# Editing a minibinder against a response regulator receiver domain

The target is a response regulator receiver domain-containing protein from Pseudomonadota.

Target sequence: MGSGELTGVRVLLVEDECIVAMLGEDVLSEAGCRVTVAMRLSEALRAAEESDLDVAILDVNLGNETSYPVAELLEERKIPFIFATGYASAGLAGSYAEHPCVQKPYDPGQLLAAARAVIGT

Starting binder sequence: SRKRSIEYMKSYFTDEEWEIVLKEARELAKRDYSSEELEKAAEELRELFKGTSPISAKILQYILFYLIYYLRN

Backbone model:
């Protein structure tokens, strides 16, 4: 999978763990993406509402909160997204139970594949 | 950038610990490994460092993943 396939793609990456967000941003940027990082729910909601986005990758858990309100905004805007879920975490809740997800911890190849898989849906 | 990402990962460790992490990443980068092998490697590092570092096995898995990626690419 070449870096040119994602050139110019506008990605919202929602991840509250600083090192994971930084590493993800780095890999996505090397692939040509324009990355917006949000580490807290309020930042993610603002980005989901106000930014021009092609795809989002949402960590389900943001501390003691979830990213489901962000998913609702992205659905309203018809912006495709995928969840990142933890190994020990319960599955996705409610209407999101069958939504596409990547299992954390994910490697850079899985991250890039996730971004590609949701584009155009 | 890779340089900034590597320096950030390194900041979690003493110099001695970082050398151990790099050695592990180099060994894994030379071969195909299972997710279970990576998980075990991260847990072993966590146990080794628990007296000096609060780093979680999950974060160590990410660090190994990204170091291996950088070594291969």
């Amino acid at each position: 999978m070449g870096s040119g396939e994602l050139t110019g793609v506008r990605v919202l990456l929602v991840e509250d763990e600083c090192i994971v967000a930084m590493l993800g941003e780095d890999v996505l940027s090397e692939a040509g993406c324009r990355v917006t990082v949000a580490m807290r729910l309020s930042e993610a909601l603002r980005a989901a509402e106000e930014s021009d986005l092609d795809v989002a990758i949402l960590d389900v858990n943001l501390g003691n909160e979830t990213s489901y309100p962000v998913a609702e905004l992205l659905e309203e805007r018809k912006i495709p997204f995928i969840f990142a879920t933890g190994y020990a975490s319960a599955g996705l809740a409610g209407s999101y139970a069958e939504h596409p997800c990547v299992q954390k911890p994910y490697d850079p190849g899985q991250l890039l594949a996730a971004a590609r898989a949701v584009i155009g849906t | 950038s890779r340089k900034r990402s590597i320096e950030y990962m390194k900041s979690y460790f003493t110099d001695e610990e970082w050398e151990i992490v790099l050695k592990e990443a180099r060994e894994l980068a030379k071969r195909d490994y299972s997710s279970e092998e990576l998980e075990k490697a991260a847990e072993e590092l966590r146990e080794l460092f628990k007296g000096t570092s609060p780093i979680s096995a999950k974060i160590l898995q990410y660090i190994l993943f990204y170091l291996i990626y950088y070594l291969r690419n």

Every structure and outcome below is a computer's prediction about the interface, not a laboratory measurement.

## Trial 1: Tryptophan in place of Tyr12

Tyr12, in the binder's first helix, rests against the target's Ile19. What does the larger ring of tryptophan do here?

Result: Predicted affinity decreases, and the starting sequence remains the working design. Trp12 only grazes Ile19, which suggests that its bulkier shape fits this spot less well.

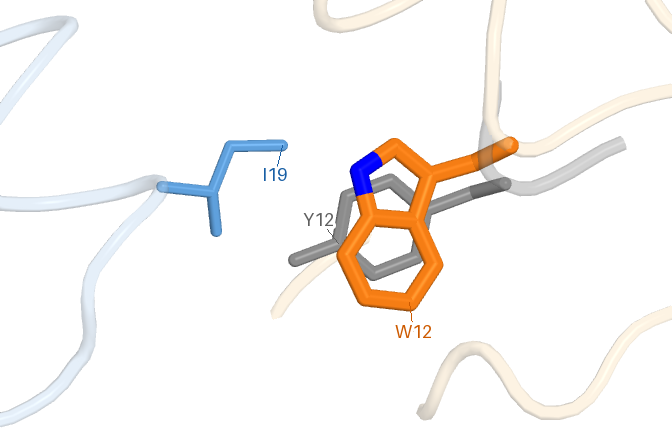
Tryptophan in place of Tyr12 near target Ile19, with the old side chain gray, the new one orange and the target blue. Throughout, dashed lines are the polar contacts of just the one model drawn; only those that persist from model to model count as bonds in the text.

## Trial 2: Arginine in place of Ser35

Ser35, in the binder's third helix, has no consistent contact with the target. What happens with arginine there?

Result: The variant is expected to be a stronger binder and becomes the working design. Arg35 hydrogen-bonds to the backbone of target Pro105, probably because its long side chain spans a gap that serine cannot.

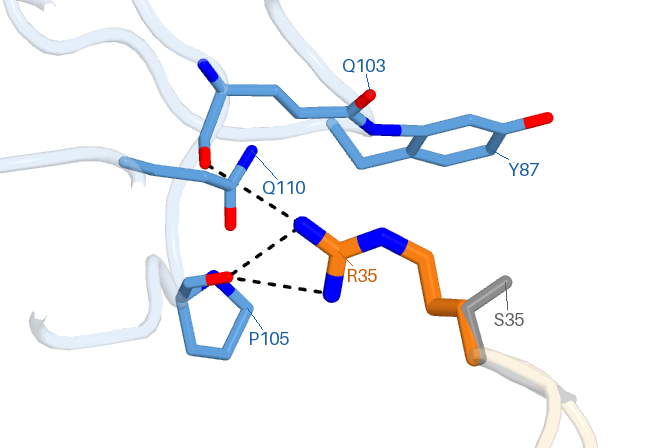
Arginine in place of Ser35, with target Tyr87, Gln103, Pro105 and Gln110.

## Trial 3: Arginine in place of Ser5

Binder Ser5, in the first helix, brushes target Met22, Leu23 and Asp26. How does arginine fare in its place?

Result: This is a poorer predicted binder, so Ser5 stays. Arg5 lies against target Leu23, Asp26 and Val27 and forms salt bridges with Asp26 and Glu30. However, binder Arg2 loses its bonds to those same acids, and binder Tyr66 leaves target Gly24. The new arginine may simply displace useful contacts.

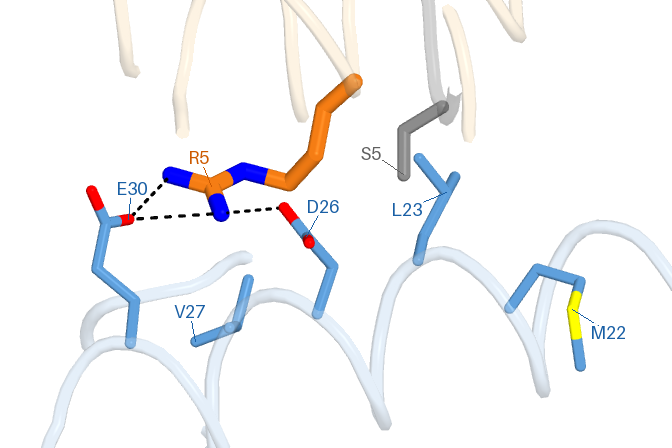
Arginine in place of Ser5, with target Leu23, Asp26, Val27 and Glu30.

## Trial 4: Arginine in place of Ile59

Ile59, in the binder's fourth helix, sits against target Glu17 and Ile19. What follows from a positive charge here?

Result: Predicted affinity decreases, and the edit is dropped. Arg59 forms a salt bridge with Glu17 but gives up Ile19, while binder Tyr66 loses target Gly24. The charge pair apparently does not repay the lost nonpolar packing.

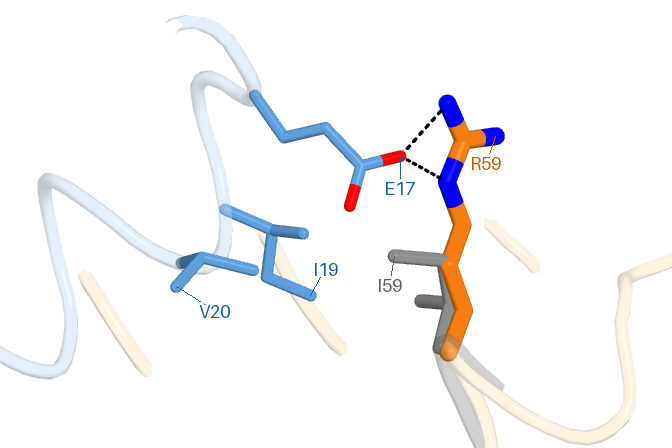
Arginine in place of Ile59, with target Glu17, Ile19 and Val20.

## Trial 5: Glutamate in place of Lys58

Binder Lys58, also in the fourth helix, makes only glancing contact with target Pro105. Does reversing its charge matter?

Result: Predicted affinity increases, and Glu58 joins the working design. It merely skims target Lys104 and Pro105, so direct contacts do not explain the gain. A negative charge may be more favorable than a positive one near Lys104.

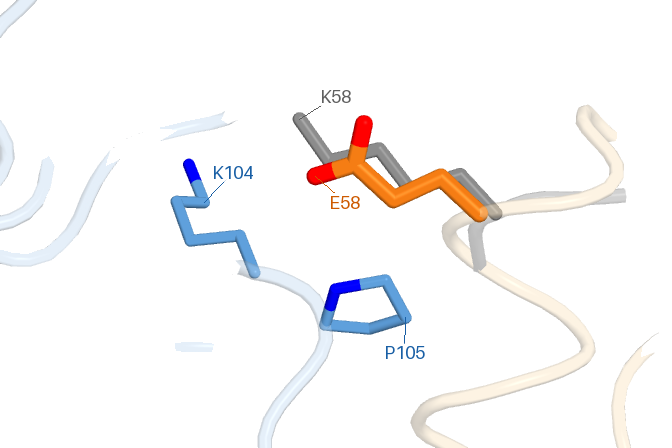
Glutamate in place of Lys58, with target Lys104 and Pro105.

## Trial 6: Arginine in place of Tyr70

Near the end of the fourth helix, binder Tyr70 hydrogen-bonds to target Asp26. How does arginine compare?

Result: Predicted affinity is about the same, and the edit is not kept. Arg70 forms salt bridges with target Asp26 and Glu30, and binder Tyr66 gains a hydrogen bond to Asp26. Binder Ser1 and Ser5 lose theirs to that residue, so gains and losses plausibly cancel.

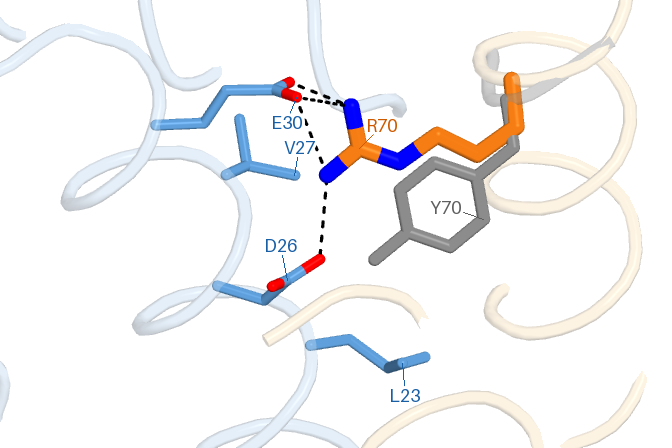
Arginine in place of Tyr70, with target Leu23, Asp26, Val27 and Glu30.

## Trial 7: Threonine in place of Tyr62

Binder Tyr62, in the fourth helix, nestles against target Val20, Pro105 and Tyr106. What is the effect of a small, polar threonine?

Result: The variant is expected to be a much weaker binder, and Tyr62 stays. Thr62 scarcely reaches target Val20, Leu23 and Pro105. Although binder Tyr66 gains a hydrogen bond to the backbone of target Gly24, losing the ring probably leaves too much space unfilled.

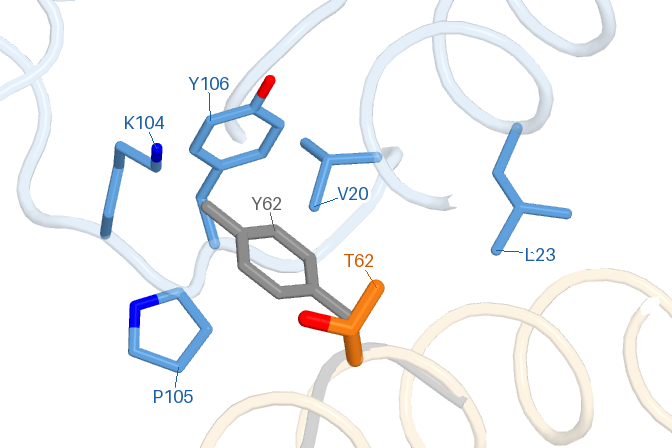
Threonine in place of Tyr62, with target Val20, Leu23, Pro105 and Tyr106.

## Trial 8: Alanine in place of Ser5

In the current working design, Ser5 hydrogen-bonds to target Asp26. What happens when alanine removes its hydroxyl?

Result: Predicted affinity is essentially unchanged, and serine is retained. Ala5 still touches Asp26 without the bond, which suggests that this bond contributes little.

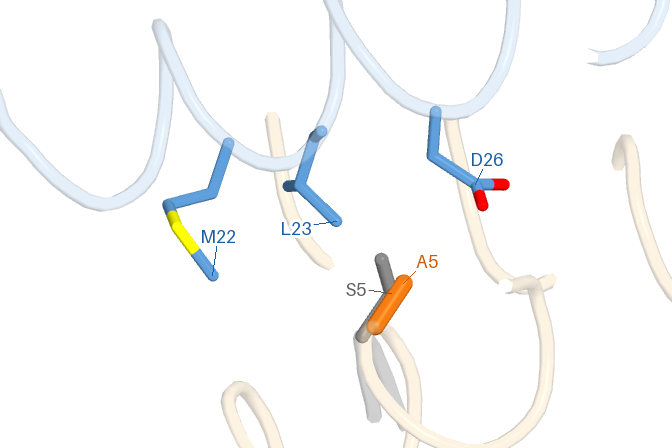
Alanine in place of Ser5, with target Met22, Leu23 and Asp26.

## Trial 9: Lysine in place of Arg4, phenylalanine in place of Tyr8, arginine in place of Tyr66

In the binder's first helix, Arg4 touches target Met22, and Tyr8 covers target Cys18, Ile19 and Met22. In its fourth, Tyr66 lies across target Leu23, Gly24, Val27 and Pro108. What do the three edits do together?

Result: Predicted affinity decreases sharply, and none is kept. Lys4 hardly meets Met22, and Phe8 loses Cys18. Arg66 keeps Val27 and pairs with target Asp26 and Glu30, but abandons Leu23, Gly24 and Pro108, while binder Arg2 loses its bonds to both acids. Lost packing and competition for the acids are plausible causes, though no edit is isolated.

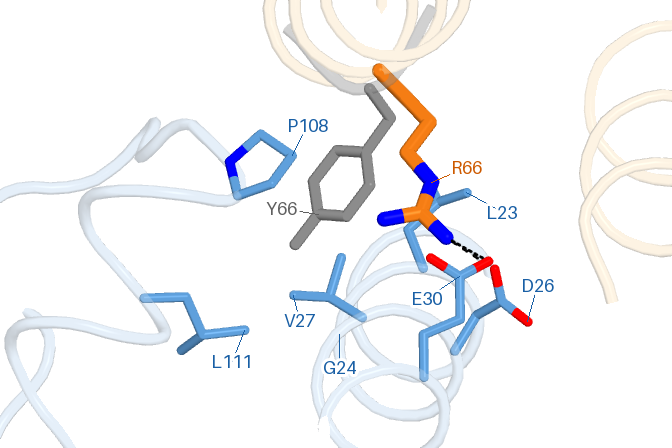
Arginine in place of Tyr66, with target Leu23, Asp26, Val27, Glu30 and Pro108.

## Trial 10: Tyrosine in place of Arg4

Binder Arg4 leans on target Met22. Does an aromatic ring make a difference?

Result: The variant is a comparable predicted binder, so Arg4 remains. Tyr4 also leans on Met22, and either side chain seems able to supply that contact.

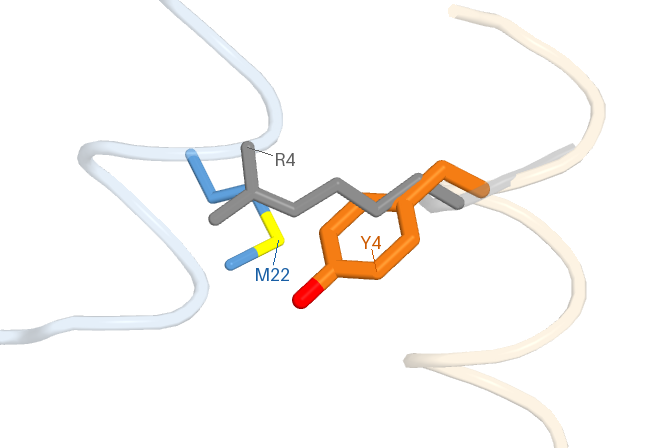
Tyrosine in place of Arg4, with target Met22.

## Trial 11: Valine in place of Tyr62

Binder Tyr62 spans target Val20, Pro105 and Tyr106. How does valine, shaped like threonine but nonpolar, perform?

Result: It gives a poorer predicted binder and is set aside. Val62 holds on to Val20 alone. Its chemistry suits that neighbor, but it appears too short to reach the target loop carrying Pro105 and Tyr106.

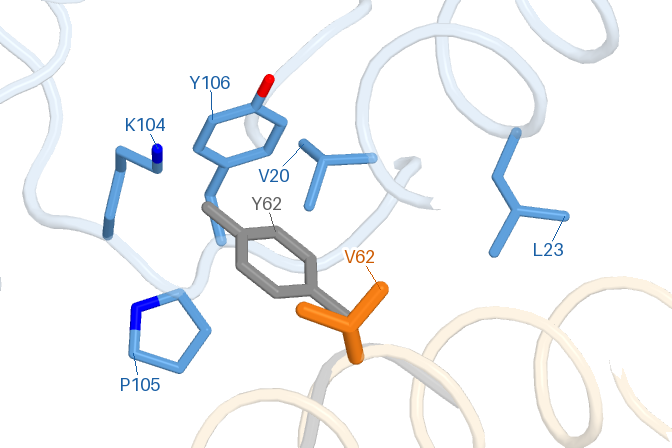
Valine in place of Tyr62, with target Val20, Pro105 and Tyr106.

## Trial 12: Methionine in place of Tyr8

Binder Tyr8 contacts target Cys18, Ile19 and Met22. What changes with a flexible methionine?

Result: Predicted affinity holds roughly steady, and the working design is unchanged. Met8 keeps Ile19 and Met22, so the ring seems dispensable. Target Asp26 gains a salt bridge with binder Arg4 and loses hydrogen bonds with binder Arg2 and Tyr70.

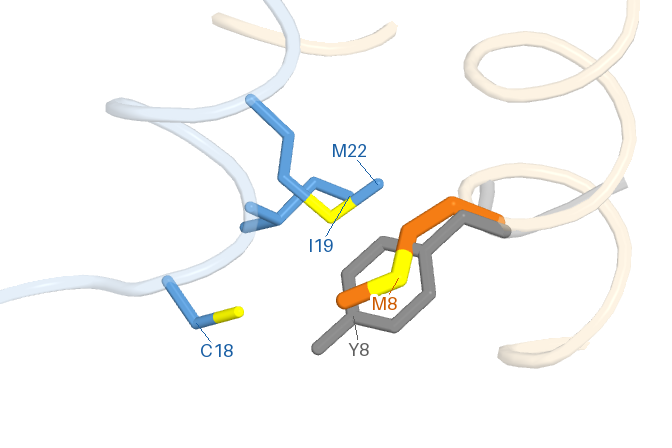
Methionine in place of Tyr8, with target Cys18, Ile19 and Met22.

## Trial 13: Isoleucine in place of Tyr12, histidine in place of Arg35, isoleucine in place of Tyr62

Binder Tyr12 touches target Ile19, binder Arg35 bonds to the backbone of target Pro105, and binder Tyr62 meets target Val20, Pro105 and Tyr106. How does this combination fare?

Result: It is a far poorer predicted binder, and all three edits are discarded. Ile12 keeps Ile19, but His35 makes no lasting contact and Ile62 misses Tyr106. Binder Tyr69 also loses target Leu112. Shorter reach at positions 35 and 62 may be responsible, but the effects cannot be separated.

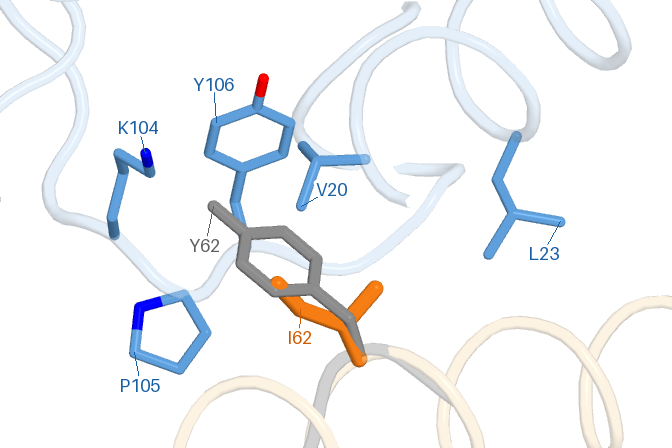
Isoleucine in place of Tyr62, with target Val20, Pro105 and Tyr106.

## Trial 14: Phenylalanine in place of Tyr8, isoleucine in place of Phe65, methionine in place of Tyr69

Binder Tyr8 covers target Cys18, Ile19 and Met22. On the binder's fourth helix, Phe65 lies along target Pro105, Tyr106 and Asp107, and Tyr69 meets target Val27, Pro108 and Leu112. What comes of editing all three?

Result: The variant is expected to be a much weaker binder and is not carried forward. Phe8 preserves its contacts, but Ile65 loses Tyr106 and Met69 retains only Pro108. Binder Arg2 also loses its bonds to target Asp26 and Glu30. Removing two broad rings likely thins the packing, though no single edit can be blamed.

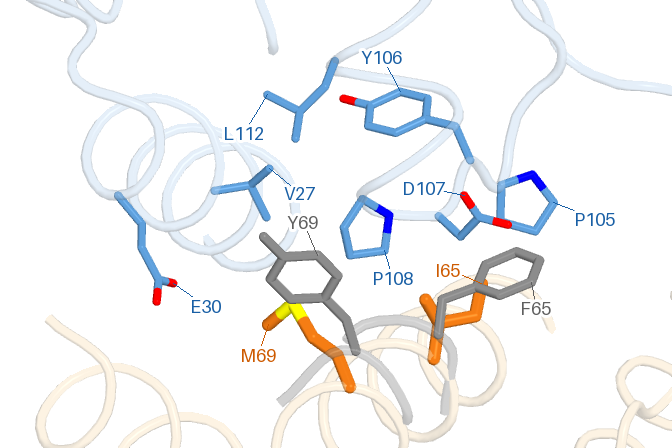
Isoleucine in place of Phe65 and methionine in place of Tyr69, with target Val27, Pro105 to Pro108 and Leu112.

## Trial 15: Alanine in place of Tyr8, tyrosine in place of Phe65, arginine in place of Tyr70

Binder Tyr8 rests on target Cys18, Ile19 and Met22, binder Phe65 follows target Pro105 to Asp107, and binder Tyr70 bonds to target Asp26. What is the joint effect of these edits?

Result: Predicted affinity increases, and all three enter the working design. Ala8 touches only Met22, Tyr65 preserves the loop contacts, and Arg70 forms salt bridges with target Asp26 and Glu30. Binder Tyr66 gains a hydrogen bond to Asp26 and binder Arg35 reaches target Gln103, while some contacts lapse, including binder Ile63 with target Ile19. Arg70 alone made little difference, so the gain may come from the other edits or the combination; the contacts do not settle which.

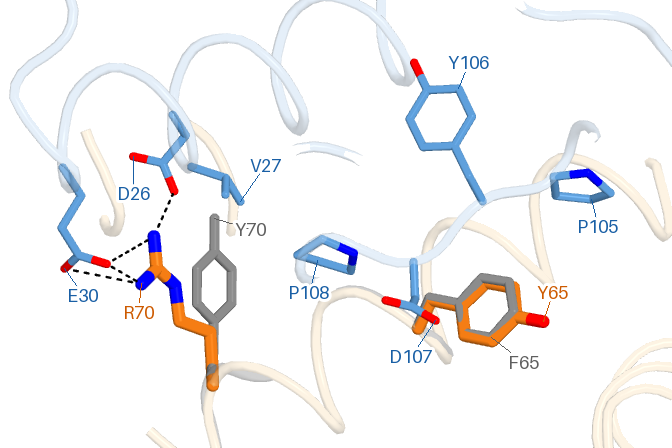
Tyrosine in place of Phe65 and arginine in place of Tyr70, with target Asp26, Glu30 and Pro105 to Pro108.

## Trial 16: Phenylalanine in place of Tyr62

Binder Tyr62 still sits against target Val20, Pro105 and Tyr106. What happens when the ring loses its hydroxyl?

Result: Predicted affinity stays about level, and tyrosine is kept. Phe62 makes the same contacts and adds target Lys104, suggesting that the ring matters more than the hydroxyl.

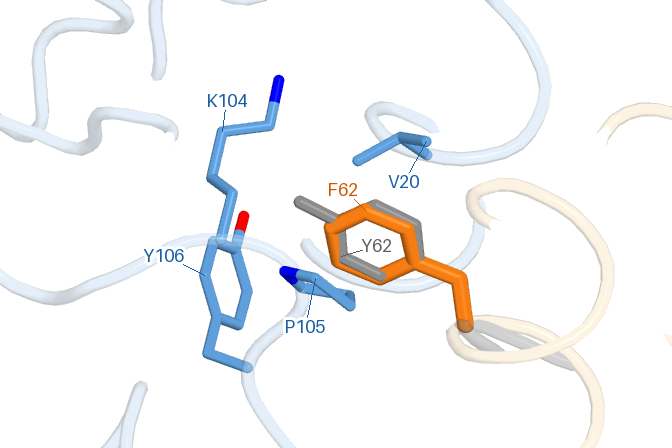
Phenylalanine in place of Tyr62, with target Val20, Lys104, Pro105 and Tyr106.

## The final design

The best design comes from trial 15 and is a far better predicted binder than the start, with a confidently modelled interface. It differs by Ala8, Arg35, Glu58, Tyr65 and Arg70.

Final sequence: SRKRSIEAMKSYFTDEEWEIVLKEARELAKRDYSREELEKAAEELRELFKGTSPISAEILQYILYYLIYRLRN

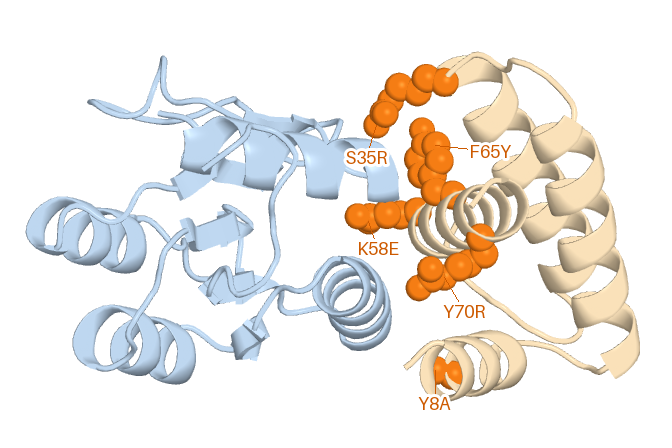
The final complex, with the target pale blue, the binder pale orange and side chains that differ from the start as orange spheres.

## What this target wants from a binder

The predictions favor broad packing from the binder's fourth helix. The clearest case is position 62, where tyrosine or phenylalanine spans target Val20, Pro105 and Tyr106. Aromatic rings also appear preferred at binder positions 65, 66 and 69, though that evidence comes from combined edits. Against target Ile19, isoleucine is favored over arginine at binder position 59, and tyrosine over tryptophan at 12.

Around this core, the predictions favor arginine at binder position 35, reaching the backbone of target Pro105, and glutamate at 58, near target Lys104. Binder positions 4, 8 and 70 are more tolerant, while 5 suits a small side chain.

The changes to avoid are short side chains at binder position 62 and salt bridges that cost nonpolar packing or displace existing partners of target Asp26 and Glu30.